# Side-chain swaps in a minibinder against a bacterial aldolase

The target was a putative bacterial 4-hydroxy-4-methyl-2-oxoglutarate aldolase.

Target sequence: MPADQLVEKFRAVDTTALCDADKSTRVLDSAIRPRSGAVRIFGPAFTVRCTGDFFAVLRAIETAAPGDVLVVDGGGSEIAFAGELFARGALVRQLGGIVIDGGYRDIAYVRSCPLPIYSRFVTPMAGSTTELGELQIPVTCGGVPVVPGDLILADEEGVIVVAPDRIETLLDDAAAVKEAESRLVAKLAAGATLSDGLNVAAHADALHRGEPSALQFLA

Starting binder: GIDLKKLTKKERRAAQRQMYRETERKLEKNSKEKDKDKRKEKNKKVYEEYFEFQLDYLTANRKD

Modelled complex:
């Protein structure tokens, strides 16, 4: 579970501002979509790897700590790794969400479930239960590497992954992005143009000359 | 609301279970709303309340 100060900082930002603060931020493939109306996630990754078999997901639900976010690498298998029962079990265990690079099922229940659930697809066929799988090891989910304890953040825009030693700086920088955006929004509401708040002309000139430059908010 | 930091670990767990049950009850009640947009807006508030409660609950548990 993230520290108190990180939780407060997270409440002030969103995944878009976090990505603007650091363009190298790991973003899960957009095919990983929310299946529940509960979209917000903020918690440490509990990683799972399995292929064609879902017993490891059950083991993870029963092992993970409150606040943990399951991150499941399904190995390309075209099966559901979880459904209604596992969502209910995760809620009992107070998990922060389930993110599956693979299938989910029982969508009639899941749509209104208070647990955030993300998956690459929906399918009615579950996997087998005869393999142990692997827990808390490096995985690939949504095309990006995820290690145990990486912070998973999500909202309506998507799912991102942030190393624990980076999260505080990233949250601070994202808050600064949100503040600068708020100031420009106020200027636009008053009739200003984007060029009044951004270095459009200077940035374009630098790019025409092949020089390093960044699009920036003006003071 | 209840200050979760003032509760024991057992009391916080009971409060979390009650919050979960209330959340399910609210979502079930909202499922009877026939207007899809109104239902989505009501549920958004319920999801936000549950998310914020879970963050507060887990934060309070780290201090124990």
């Amino acid at each position: 579970m993230p520290a108190d100060q990180l939780v407060e900082k997270f409440r002030a930002v969103d995944t878009t501002a976090l990505c603007d603060a650091d363009k190298s931020t790991r973003v899960l493939d957009s095919a990983i979509r929310p299946r529940s109306g509960a979209v917000r996630i903020f918690g440490p990754a509990f990683t799972v790897r399995c292929t064609g078999d879902f017993f490891a997901v059950l083991r993870a639900i029963e092992t993970a700590a409150p606040g943990d976010v399951l991150v499941v690498d399904g190995g390309g298998s075209e099966i559901a790794f979880a459904g209604e029962l596992f969502a209910r079990g995760a809620l009992v265990r107070q998990l922060g969400g389930i993110v599956i690079d693979g299938g989910y099922r029982d969508i009639a229940y899941v749509r209104s479930c208070p647990l955030p659930i993300y998956s690459r697809f929906v399918t009615p066929m579950a996997g087998s239960t005869t393999e142990l799988g692997e827990l808390q090891i490096p995985v690939t989910c949504g095309g990006v590497p995820v290690v145990p304890g990486d912070l998973i953040l999500a909202d309506e825009e998507g799912v991102i992954v942030v190393a624990p030693d980076r999260i505080e700086t990233l949250l601070d920088d994202a808050a600064a992005v949100k503040e600068a955006e708020s100031r420009l929004v106020a200027k636009l509401a008053a009739g200003a143009t984007l060029s009044d708040g951004l270095n459009v002309a200077a940035h374009a000139d630098a790019l025409h000359r092949g020089e390093p430059s960044a699009l920036q908010f003006l003071a | 609301g209840i200050d979760l930091k003032k509760l024991t670990k057992k009391e916080r767990r009971a409060a979390q279970r009650q919050m979960y049950r209330e959340t399910e009850r609210k979502l079930e009640k909202n499922s009877k709303e026939k207007d899809k947009d109104k239902r989505k807006e009501k549920n958004k508030k319920v999801y936000e309340e549950y998310f914020e409660f879970q963050l507060d609950y887990l934060t309070a548990n780290r201090k124990d």

All structures and binding outcomes here were predicted by computer rather than measured.

## Step 1: Y20H, F51L, L55P

The calculation strongly disfavored Y20H, F51L and L55P together. Binder Tyr20 had rested on target Leu91, Phe51 on target Phe10, Arg40 and Ile41, and Leu55 on target Val7 and Arg11. The variant could not be placed reliably. Proline may have disrupted the binder's second helix, although its effect was not isolated.

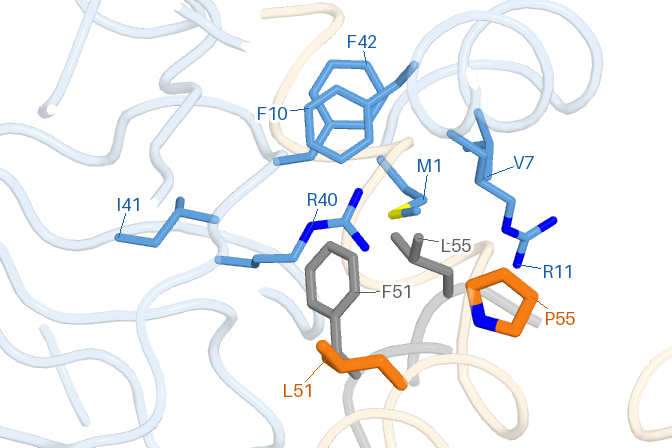
F51L and L55P overlaid on the earlier pose near target Val7, Phe10 and Arg11, with old side chains gray, new ones orange and target residues blue. Throughout, dashed lines are the polar contacts of just the one model drawn; some don't hold up in repeat predictions, and the text doesn't count them.

## Step 2: Q16Y, E24L, Y50R, T59L

Combining Q16Y, E24L, Y50R and T59L was heavily disfavored. Binder position 16 lost its hydrogen bond to target Gln94, and position 24 its salt bridge to target Arg88. The binder's new Arg50 hydrogen-bonded to the target backbone but left target Leu91, perhaps a poor exchange on a nonpolar surface. Broader packing by binder Leu59 did not rescue the combination.

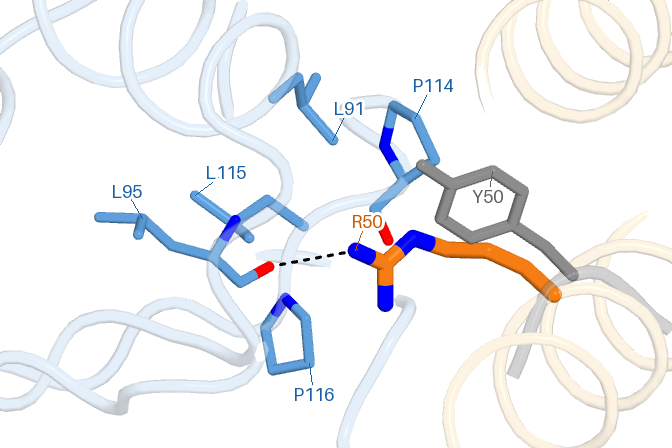
Y50R beside target Leu91, Leu95 and Pro114.

## Step 3: L58K

The single swap L58K was strongly disfavored by the calculation. Leu58, on the binder's second helix, had lain against target Met1, Pro66 and Gly67. With lysine, no dependable binding arrangement emerged, suggesting that this largely nonpolar site tolerated a charge poorly.

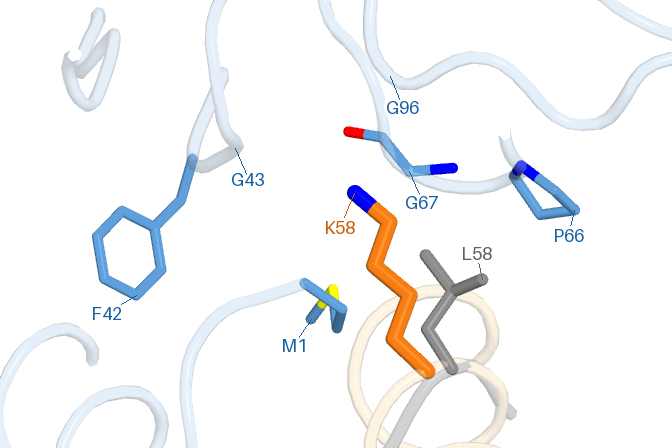
L58K overlaid on the earlier pose near target Met1, Pro66 and Gly67.

## Step 4: Y20G, Y47L, F51M, E52W

Y20G, Y47L, F51M and E52W were disfavored by a wide margin. The swaps removed aromatic rings from both binder helices, including Tyr47, which had lain against target Gly37, Ala38, Ser112 and Pro114. They also removed the binder charge paired with target Arg11 and Arg40. Any of these losses might explain the variant's uncertain placement.

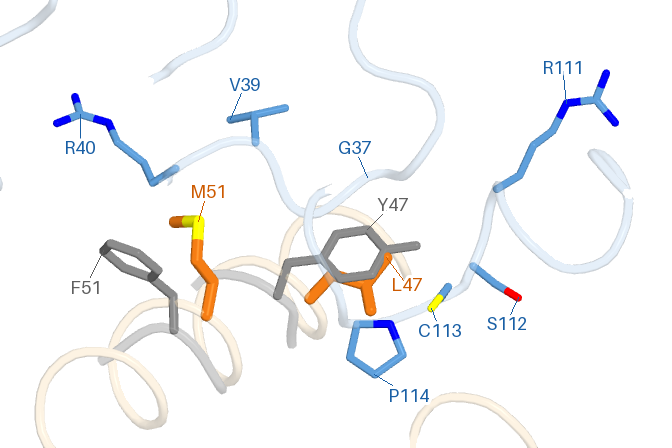
Y47L and F51M near target Gly37, Arg40 and Pro114.

## Step 5: Q16H, Y20W, Y50F

Q16H, Y20W and Y50F were favored by the calculation and entered the parent sequence, the best design so far. On the binder's first helix, Trp20 extended beyond target Leu91 to Arg88 and Val92, while His16 stayed against target Gln94 without the former hydrogen bond. Binder Phe50 preserved the packing on target Leu91 and Pro114.

Nearby, binder Gln54 gained hydrogen bonds to the target backbone, while binder Glu24 lost its salt bridge. Tryptophan's broader ring plausibly helped, but no swap could be credited alone.

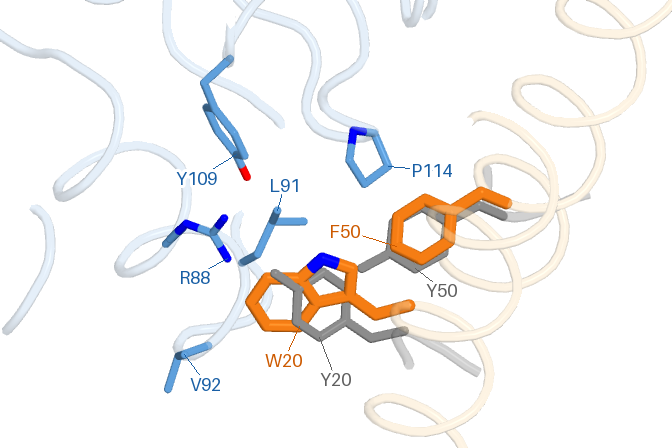
Y20W and Y50F with target Arg88, Leu91, Val92 and Pro114.

## Step 6: W20M, T23L, L27Q, F51D

Against the new parent sequence, W20M, T23L, L27Q and F51D were strongly disfavored. No reliable complex was predicted. Binder Thr23 and Leu27 had only grazed the target, so likelier causes were losing the tryptophan and introducing a carboxylate beside target Phe10 and Ile41.

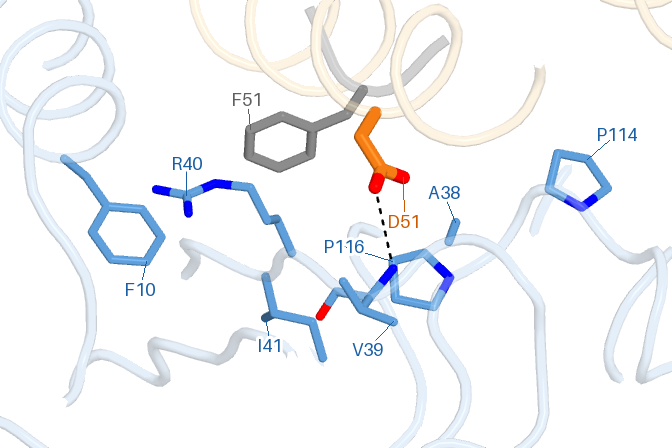
F51D near target Phe10, Arg40 and Ile41.

## Step 7: L58F

The calculation favored L58F, which was carried forward. Whereas leucine had met target Met1, Pro66 and Gly67, phenylalanine lay against target Val7, Phe42 and Pro44. Binder Phe51 also reached target Phe42, although binder Gln54 lost its backbone hydrogen bonds and Glu52 its pairing with target Arg40. Taken with L58K, this suggested a site suited to a large hydrophobic side chain.

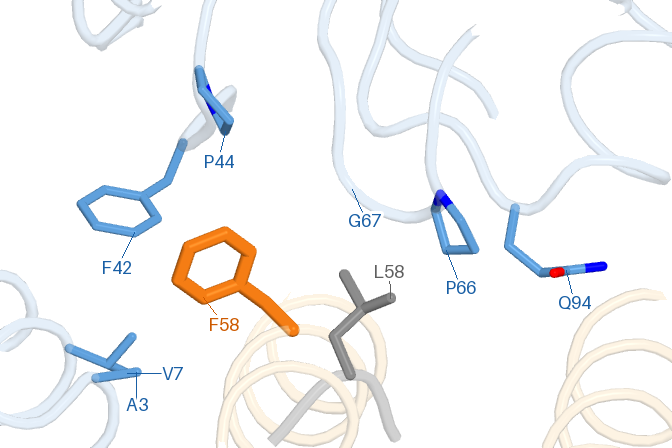
L58F among target Val7, Phe42 and Pro44.

## Step 8: W20T, Y47Q, E52W

Together, W20T, Y47Q and E52W were heavily disfavored. The binder shifted, and its small Thr20 scarcely reached target Leu91. Binder Gln47 hydrogen-bonded to the backbone of target Gly37 and Ala38, while binder Trp52 traded a salt bridge for packing on target Val7, Phe10 and Arg11. The new contacts apparently could not replace the old.

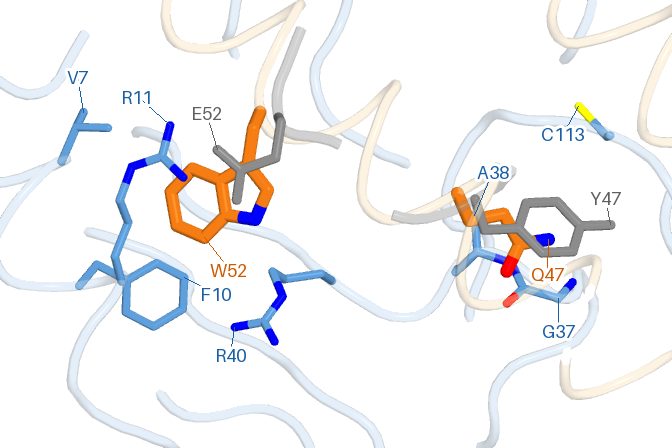
Y47Q and E52W near target Phe10, Arg11, Gly37 and Ala38.

## Step 9: E24M, L27D, F50W, D56W

The set E24M, L27D, F50W and D56W was strongly disfavored. Replacing binder Asp56 removed an acidic partner of target Arg11, and tryptophan may have been too bulky where binder Phe50 had fitted against target Leu91 and Pro114. Without a trustworthy predicted complex, both explanations remained tentative.

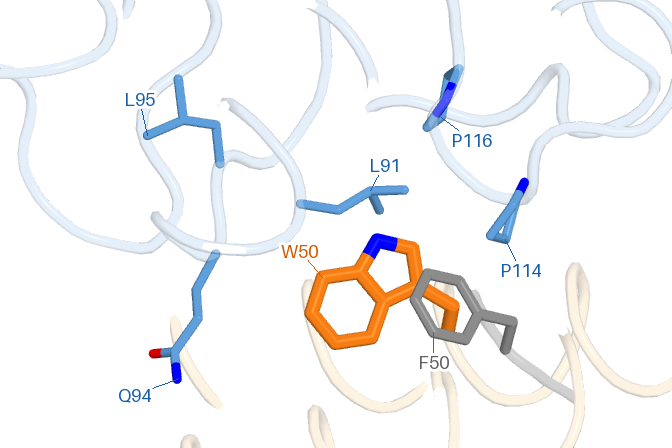
F50W near target Leu91, Leu95 and Pro114.

## Step 10: W20R, F50M, E52R

The calculation disfavored W20R, F50M and E52R by a large margin. Binder Arg20 retained only target Leu91, and binder Met50 merely brushed target Pro114. Binder Arg52 brought positive charge beside target Arg11, which lost its salt bridges to binder positions 52 and 56. Repulsion and thinner packing probably both contributed.

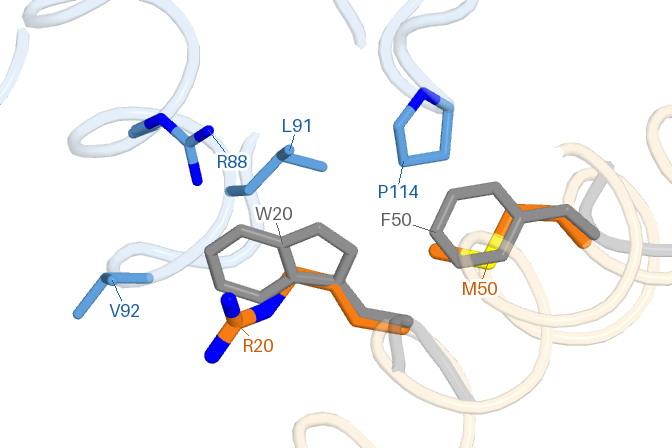
W20R and F50M with target Arg88, Leu91, Val92 and Pro114.

## Step 11: Y47V, E52D, Q54M, F58Y

Y47V, E52D, Q54M and F58Y were sharply disfavored, and the binder's placement became uncertain. Valine lacked the reach of binder Tyr47 across the target loops, aspartate shortened the acid facing target Arg11, and binder Tyr58 added a hydroxyl at a hydrophobic site. Their individual effects could not be separated.

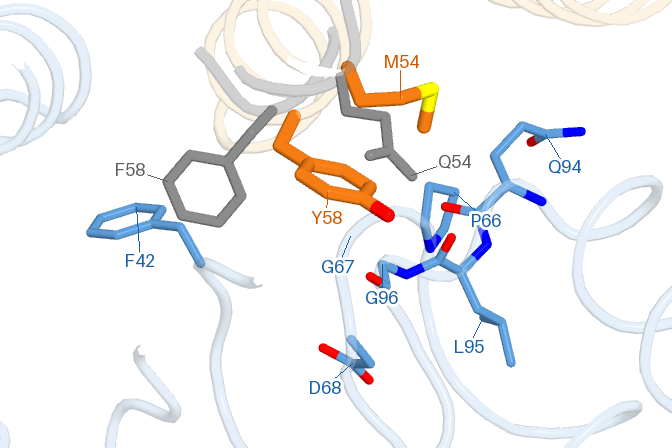
F58Y and Q54M overlaid on the earlier pose near target Phe42, Pro66 and Leu95.

## Step 12: T59I

T59I was neither favored nor disfavored, leaving the parent sequence unchanged. Near the end of the binder's second helix, isoleucine kept threonine's contacts with target Asp4 and Val7, while target Ala3 met binder Phe58 instead. Binder Lys5 lost its salt bridge to target Asp4, possibly offsetting any hydrophobic gain.

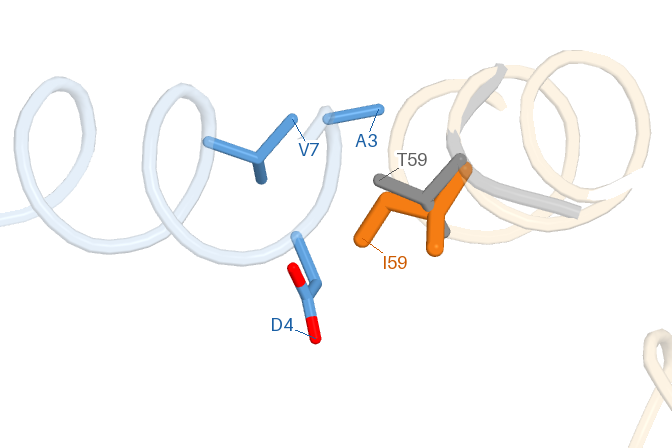
T59I beside target Ala3, Asp4 and Val7.

## Step 13: K10E, S31A, T59I, N61S

K10E, S31A, T59I and N61S were favored together, and all were retained. Binder Ile59 again met target Asp4 and Val7. Target Pro66 gained packing from binder Tyr57 and a glancing contact from Ser61. Binder positions 10 and 31 made no persistent target contact before or after. Since T59I alone had been neutral, the contacts did not clearly explain the gain.

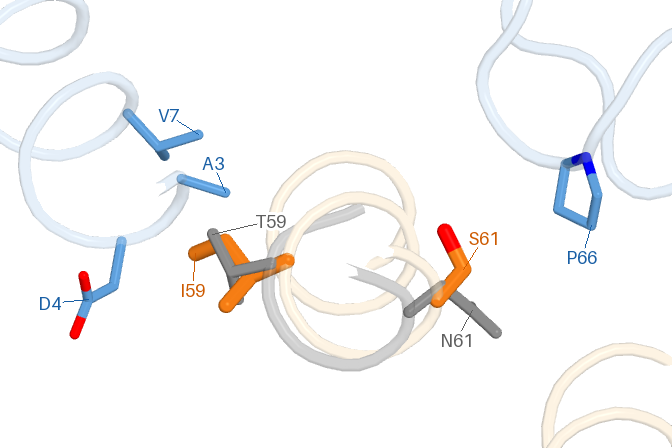
T59I and N61S near target Asp4, Val7 and Pro66.

## Step 14: S61D

The calculation was essentially indifferent to S61D, which was not kept. Aspartate packed more fully than serine on target Pro66, and binder Arg62 gained a hydrogen bond to that residue's backbone and a salt bridge to target Asp68. The cost of shedding water may have balanced these polar gains.

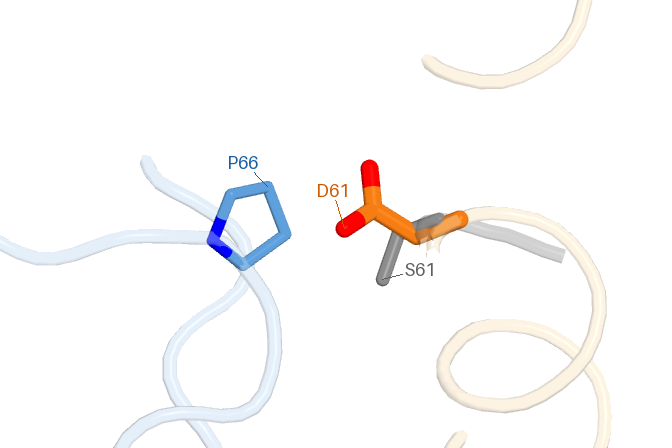
S61D beside target Pro66.

## Step 15: E48N

E48N made little difference to the calculation and was set aside. This second-helix binder position exchanged its salt bridge to target Arg40 for a hydrogen bond. Binder Glu52 picked up a salt bridge to the same arginine, which may have compensated.

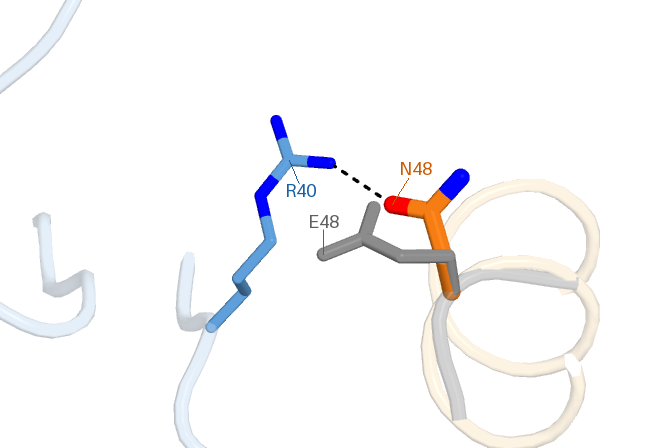
E48N beside target Arg40.

## The resulting design

The best design came from step 13 and carried K10E, Q16H, Y20W, S31A, Y50F, L58F, T59I and N61S. The calculation strongly favored it over the starting binder, and its interface was predicted with confidence.

Final binder: GIDLKKLTKEERRAAHRQMWRETERKLEKNAKEKDKDKRKEKNKKVYEEFFEFQLDYFIASRKD

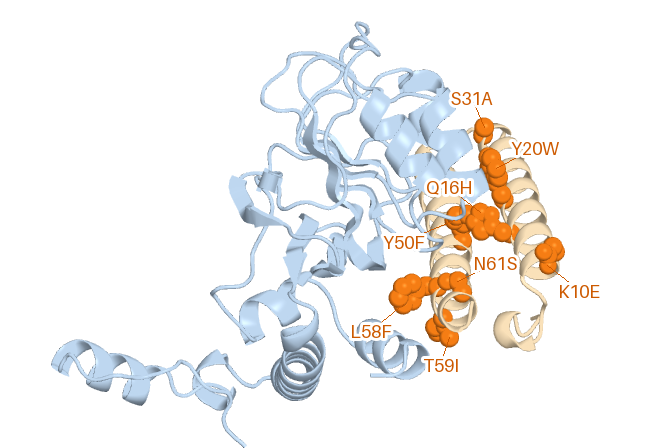
The final complex, with the target pale blue, the binder pale orange and side chains differing from the start as orange spheres.

## What this target wants from a binder

The predictions favored aromatic side chains on the target's nonpolar patches. Binder Trp20 covered target Arg88, Leu91 and Val92, and Phe50 bridged target Leu91 and Pro114. Binder Tyr47 spanned target Gly37, Ala38 and Pro114. Binder Phe51, Leu55 and Phe58 formed a hydrophobic ridge against target Val7, Phe10, Phe42 and Pro44. Of these, only the benefit of Phe58 was isolated by a single swap.

Beside that ridge, the favored designs kept acidic binder residues Glu52 and Asp56 facing target Arg11. Binder positions 48, 59 and 61 were more permissive, and extra polar contacts did not necessarily improve predicted binding.

The predictions argued against lysine at binder position 58. Less directly, combined swaps argued against charge at binder positions 20, 50 and 51, smaller side chains at 20 and 47, proline within the second helix, and positive charge facing target Arg11.